# Substitutions in a minibinder against a clan AA aspartic protease

The target is a clan AA aspartic protease from the TACK group of archaea, possibly one domain of a longer protein. Its binding site spans an exposed strand rich in basic residues, an adjacent helix, and loops bearing acidic and hydrophobic side chains.

Target sequence: MRISYYFAEDGYTELGEKIPDIPIVHLIIKVGRKRARGPAIVDTGFDGGIYPNMEIVKMFEGIKPVTKVFLENPIYGVSEFEVYTAEAFLYQGESLTSLGDVKVYIPTEPELLTGEVLIGREILNRKARSLILDMESKQTLIEIP

Starting 63-residue minibinder: GKLRIYIVTERIKYGRETLEITETYIYDENGKLLDVDIFWKRRKLSPRQKIVKAFKSSWKLAR

All structures and binding changes are computational predictions, unconfirmed by measurement. Each round alters the parent, the best design so far. Substituted residues belong to the binder, and their contact partners to the target.

## Round 1: K56M and W59L

Binder Lys56, in the helix, only grazes the target, while loop residue Trp59 lies among target Phe46, Tyr51, Leu71, Tyr76, Phe81 and Leu112. With both substitutions, predicted binding improves greatly, and the variant becomes the parent.

Leu59 keeps much of the tryptophan's contact, and Met56 now rests against target Tyr51, Tyr76 and Leu112. Two moderate hydrophobic side chains may fit this patch better than a lysine and one bulky ring, though neither substitution is tested alone.

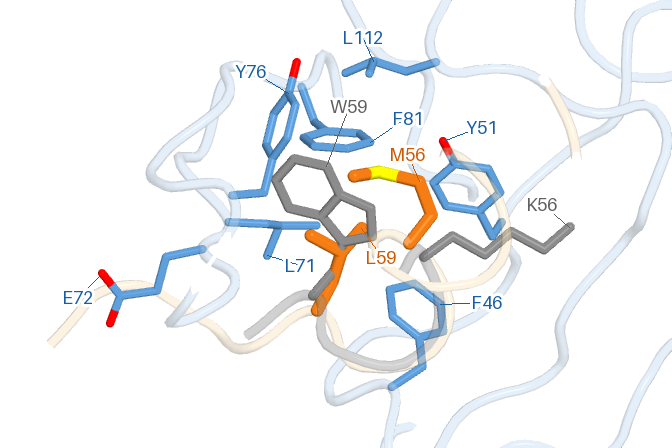
W59L and K56M near target Phe46, Tyr51, Tyr76 and Leu112, with old side chains gray, new ones orange and target residues blue. Dashes in these pictures mark polar contacts in a single prediction; a bond that most other predictions lack is treated as absent in the text.

## Round 2: D37E and K60R

Binder Asp37, in the third strand, forms a salt bridge with target Arg35, and loop residue Lys60 lies against target Asp47. The variant is predicted to associate more readily than the parent and replaces it.

Glu37 largely lets go of Arg35, whereas Arg60 gains a salt bridge to Asp47. That bridge is a plausible source of the gain, but the two effects are not separated.

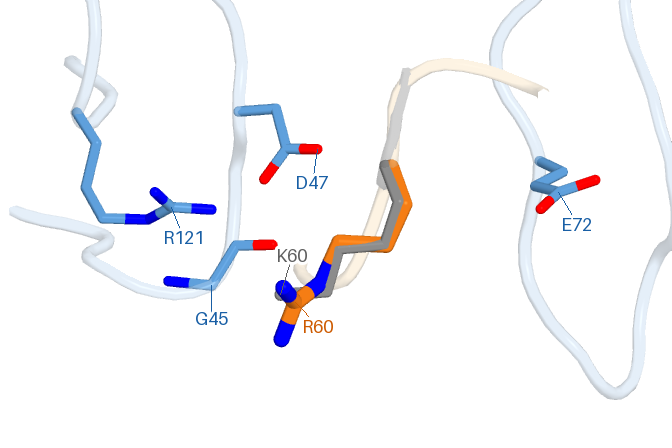
K60R with target Gly45, Asp47, Glu72 and Arg121.

## Round 3: I38W

Binder Ile38, in the third strand, pairs its backbone with target Arg35 and Arg37 and sets its side chain against Ala36 and Glu55. Taken alone, I38W is expected to bind far less tightly than the parent and is dropped.

Trp38 keeps the pairing and reaches target Lys34 and Met59, but nearby binder Leu33 and Val36 lose contacts. The large ring probably disturbs the fit along the strand.

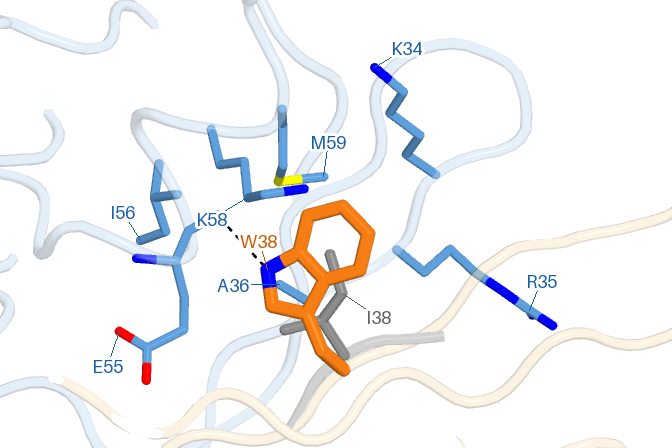
I38W with target Lys34, Ala36, Glu55 and Met59.

## Round 4: V36D

On the same strand, binder Val36 makes backbone hydrogen bonds with target Arg33 and Arg35 and leans on Lys34. Compared with the parent, V36D shows a large loss of predicted affinity and is not kept.

Asp36 retains only the backbone link to Arg35. Despite the basic surroundings, this position seems to need a compact nonpolar residue, and aspartate is also a poor strand former.

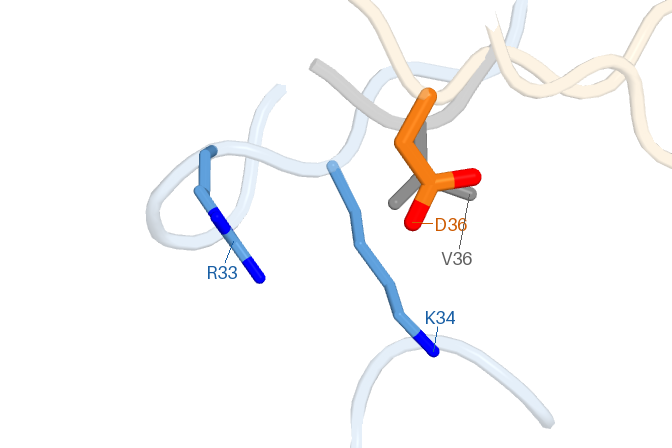
V36D with target Arg33 and Lys34.

## Round 5: R16G and L19I

Binder Arg16, in a loop, has a backbone hydrogen bond to target Glu111, and Leu19, in the second strand, touches target Met54. With these substitutions, predicted binding holds about level, and the parent stays.

Gly16 has no stable partner, while Ile19 still meets Met54. The loop contact appears dispensable, and the two aliphatic residues roughly equivalent.

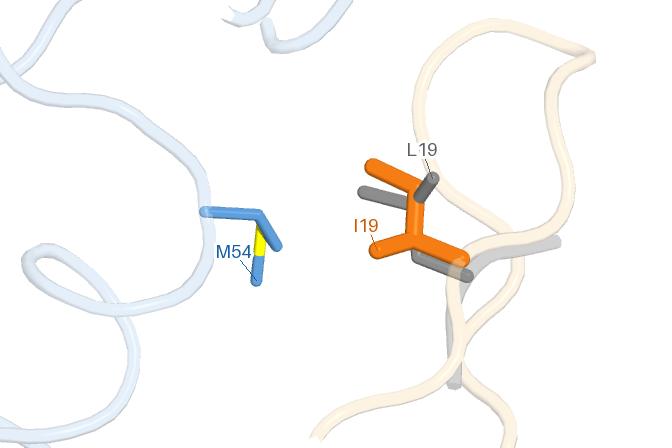
L19I with target Met54.

## Round 6: I12L and R42E

Binder Ile12, in the first strand, contacts target Met54 and Lys58. Loop residue Arg42 forms salt bridges with target Asp10 and Glu116, bonds to the Glu9 backbone and rests on Pro39. The variant is modelled to associate far less readily than the parent and is set aside.

Leu12 loses Lys58, and Glu42 hardly engages the target. Placing a negative charge beside two acidic residues is the likelier cause, although I12L may contribute.

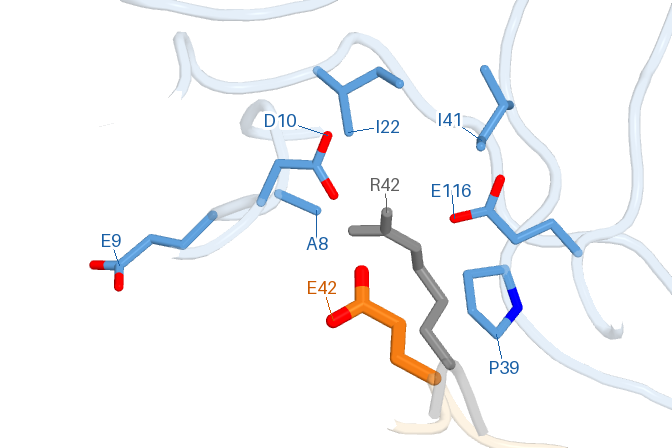
R42E with target Glu9, Asp10, Pro39 and Glu116.

## Round 7: Y14L and I21F

Binder Tyr14, in the first strand, covers target Met54, Pro110 and Leu113 and bonds to the Pro110 backbone. Ile21, in the second, touches target Met54, Glu55 and Lys58. The variant is expected to bind less tightly than the parent, which is retained.

Leu14 keeps the packing without the hydrogen bond, Phe21 loses Met54, and binder Glu23 loses its bridge to Lys58. Either substitution could loosen the fit over the target helix.

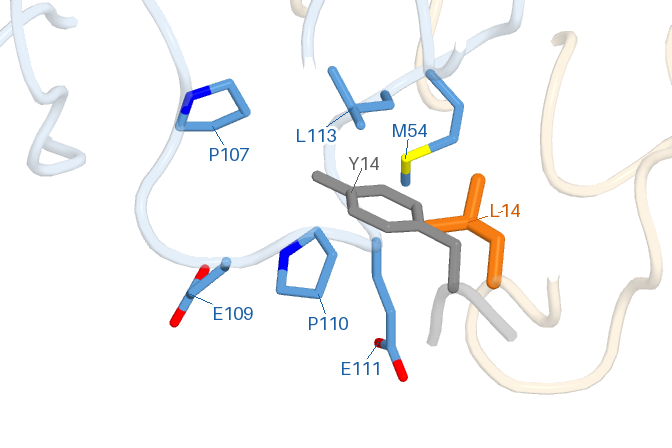
Y14L with target Met54, Pro110 and Leu113.

## Round 8: G15R and R42N

Binder Gly15, in a loop, only brushes target Pro110 and Glu111, while Arg42 bridges target Asp10 and Glu116. Relative to the parent, the variant shows a large loss of computed affinity and is discarded.

Arg15 adds hydrogen bonds to the backbone of target Glu111 and Leu113, but Asn42 forms neither salt bridge. This suggests that removing the positive charge at position 42 is costly even without reversing it.

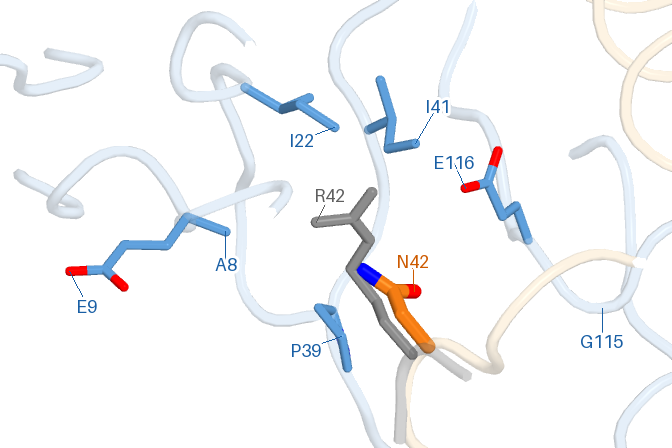
R42N with target Glu9, Pro39, Gly115 and Glu116.

## Round 9: V36W and L45H

Binder Val36 sits against target Lys34, and loop residue Leu45 against target Glu116. With this pair of substitutions, predicted binding worsens sharply, so the parent stands.

Trp36 adds contact with target Arg35 and Met59, and His45 bonds to the Thr114 backbone, while binder Tyr14, Ile21 and Leu59 shed contacts. Excess bulk on the pairing strand may be responsible, as with I38W, but the contacts do not settle it.

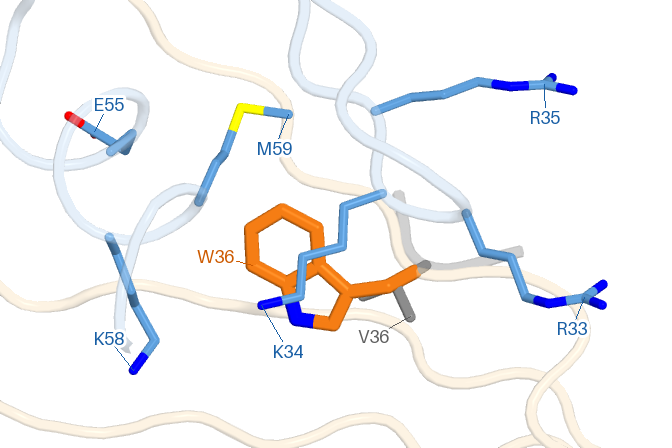
V36W with target Lys34, Arg35 and Met59.

## Round 10: E10R and A62G

Binder Glu10, in the first strand, forms a salt bridge with target Lys58. Near the C terminus, Ala62 meets target Phe70 through packing and backbone hydrogen bonding. The variant is predicted to associate less readily than the parent and is not carried forward.

Arg10 switches to target Glu61, and Gly62 nearly disengages from Phe70. Binder Glu23 and Arg60 also lose salt bridges. Both an unpaired target Lys58 and a more flexible binder tail could contribute.

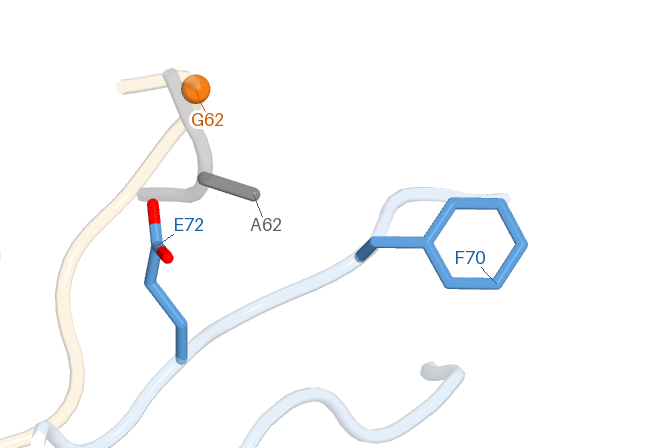
A62G with target Phe70 and Glu72.

## Round 11: L19Y

Binder Leu19 reaches from the second strand to Met54 on the target helix. Taken alone, L19Y is expected to bind more tightly than the parent, and it becomes the new parent.

Tyr19 touches the same methionine, and some contacts elsewhere lapse, so the contacts do not explain the gain. Aromatic rings often interact favorably with methionine, which might be why tyrosine helps where the isoleucine variant is neutral.

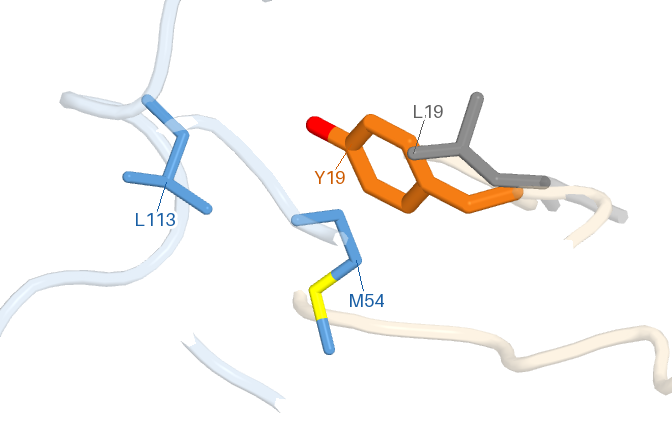
L19Y with target Met54 and Leu113.

## Round 12: F39D and R42K

Binder Phe39, in the third strand, lies against target Arg37, and Arg42 engages target Glu9, Asp10, Pro39 and Glu116. Against the parent, the variant shows a loss of predicted affinity and is dropped.

Asp39 trades packing for a salt bridge to Arg37. Lys42 keeps the bridges to Asp10 and Glu116 but loses Glu9 and Pro39. Complementary charge apparently does not replace the lost packing and hydrogen bonding, though either position may be responsible.

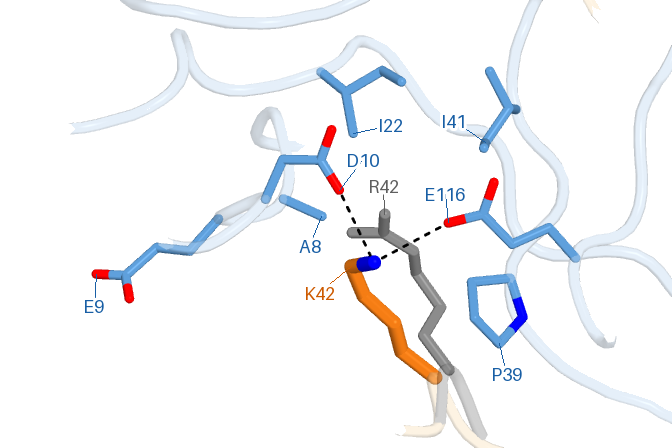
R42K with target Glu9, Asp10, Pro39 and Glu116.

## Round 13: D35S and M56Q

Binder Asp35, in the third strand, forms a salt bridge with target Arg35, and Met56 contacts target Tyr51, Tyr76 and Leu112. With both replaced, modelled binding holds roughly steady, and the parent is kept.

Ser35 gives up the bridge, and Gln56 lies against target Tyr51 and Thr114. Unless the effects cancel, the bridge matters little and position 56 accepts a polar, uncharged residue of similar length.

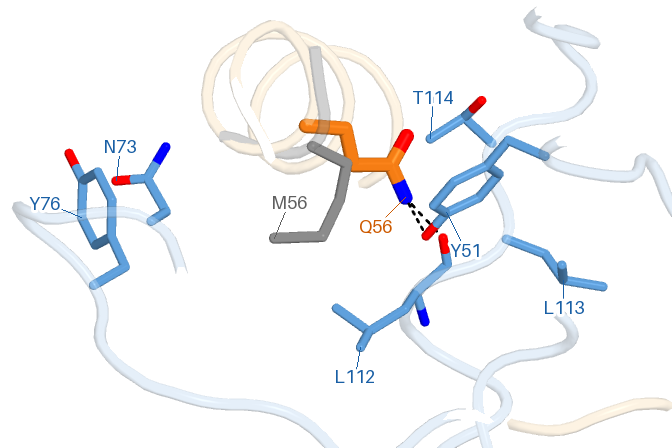
M56Q with target Tyr51, Tyr76, Leu112 and Thr114.

## Round 14: E23Q and L59Q

Binder Glu23, in the second strand, bridges target Lys34 and Lys58, while Leu59 nestles among target Phe46, Tyr51 and Leu71. The variant is computed to associate less readily than the parent and is set aside.

Gln23 loses both bridges, and Gln59 loses Tyr51. The missing charge, a polar amide in a hydrophobic patch, or both may account for the decline.

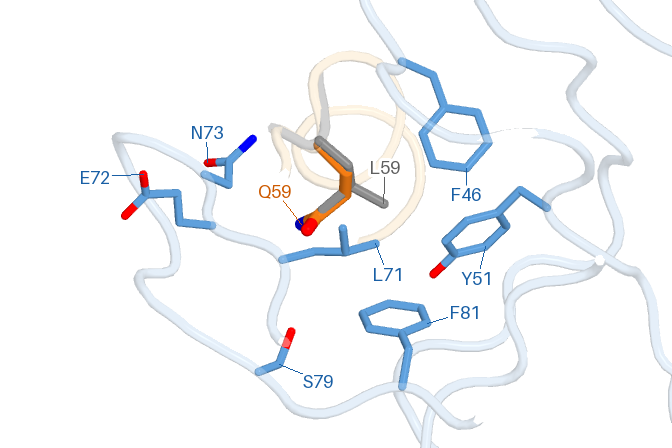
L59Q with target Phe46, Tyr51, Leu71 and Phe81.

## Round 15: I38D and W40E

Binder Ile38 and Trp40 both pair with the target strand. Ile38 touches target Ala36 and Glu55, and Trp40 fills a broad site including Leu27, Pro39, Glu55, Ile56 and Val117. The variant is expected to bind far less tightly than the parent and is rejected.

It cannot be placed reliably on the target, so its contacts are unknown. Two carboxylates would probably sacrifice hydrophobic packing and repel target Glu55.

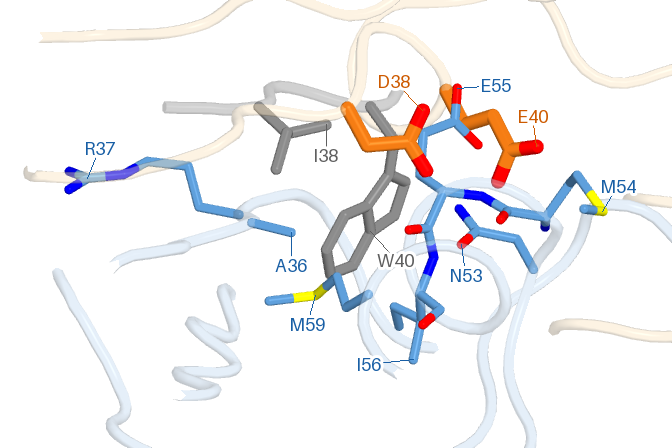
W40E and I38D laid onto the parent's pose, with target Ala36, Arg37, Glu55 and Ile56.

## Round 16: K53R

Binder Lys53, in the helix, forms salt bridges with target Asp10 and Glu116 and touches Thr114. Compared with the parent, K53R shows essentially no change in predicted affinity and is not adopted.

Arg53 makes the same contacts, suggesting that either long cationic side chain serves here.

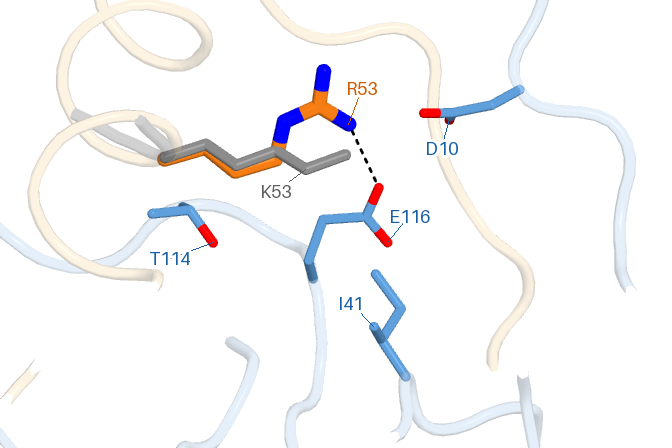
K53R with target Asp10, Thr114 and Glu116.

## The design carrying L19Y, D37E, K56M, W59L and K60R

The best design overall is the round 11 variant, which is predicted to bind far better than the start and has a confidently modelled interface.

Final sequence: GKLRIYIVTERIKYGRETYEITETYIYDENGKLLDVEIFWKRRKLSPRQKIVKAFMSSLRLAR

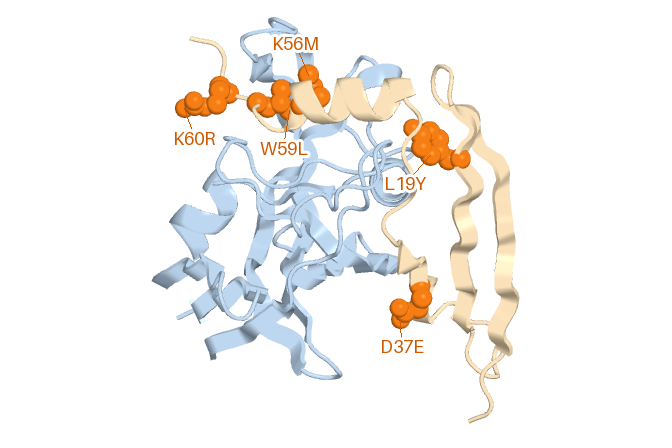
The whole final complex, with the target pale blue, the binder pale orange and side chains that differ from the start as orange spheres.

## What the target wants from a binder

The predictions favor a binder strand that pairs with the target from Arg33 to Arg37, with compact, branched Val36 and Ile38 and a large aromatic Trp40. They also favor leucine at binder position 59 against target Phe46, Tyr51 and Leu71, alongside methionine or perhaps glutamine at 56, and tyrosine at 19 over target Met54.

Around these contacts, the favored binder places Arg42 and either lysine or arginine at 53 toward target Asp10 and Glu116, Arg60 toward target Asp47, and Glu10 and Glu23 toward target Lys58. Apart from positions 19, 36, 38 and 53, these preferences rest on paired substitutions and are less certain.

The predictions argue against tryptophan or aspartate at binder positions 36 and 38, acidic residues at 39 and 40, replacing Arg42, and a polar residue at 59. Extra contacts at one position are a poor guide when they come at the expense of the surrounding fit.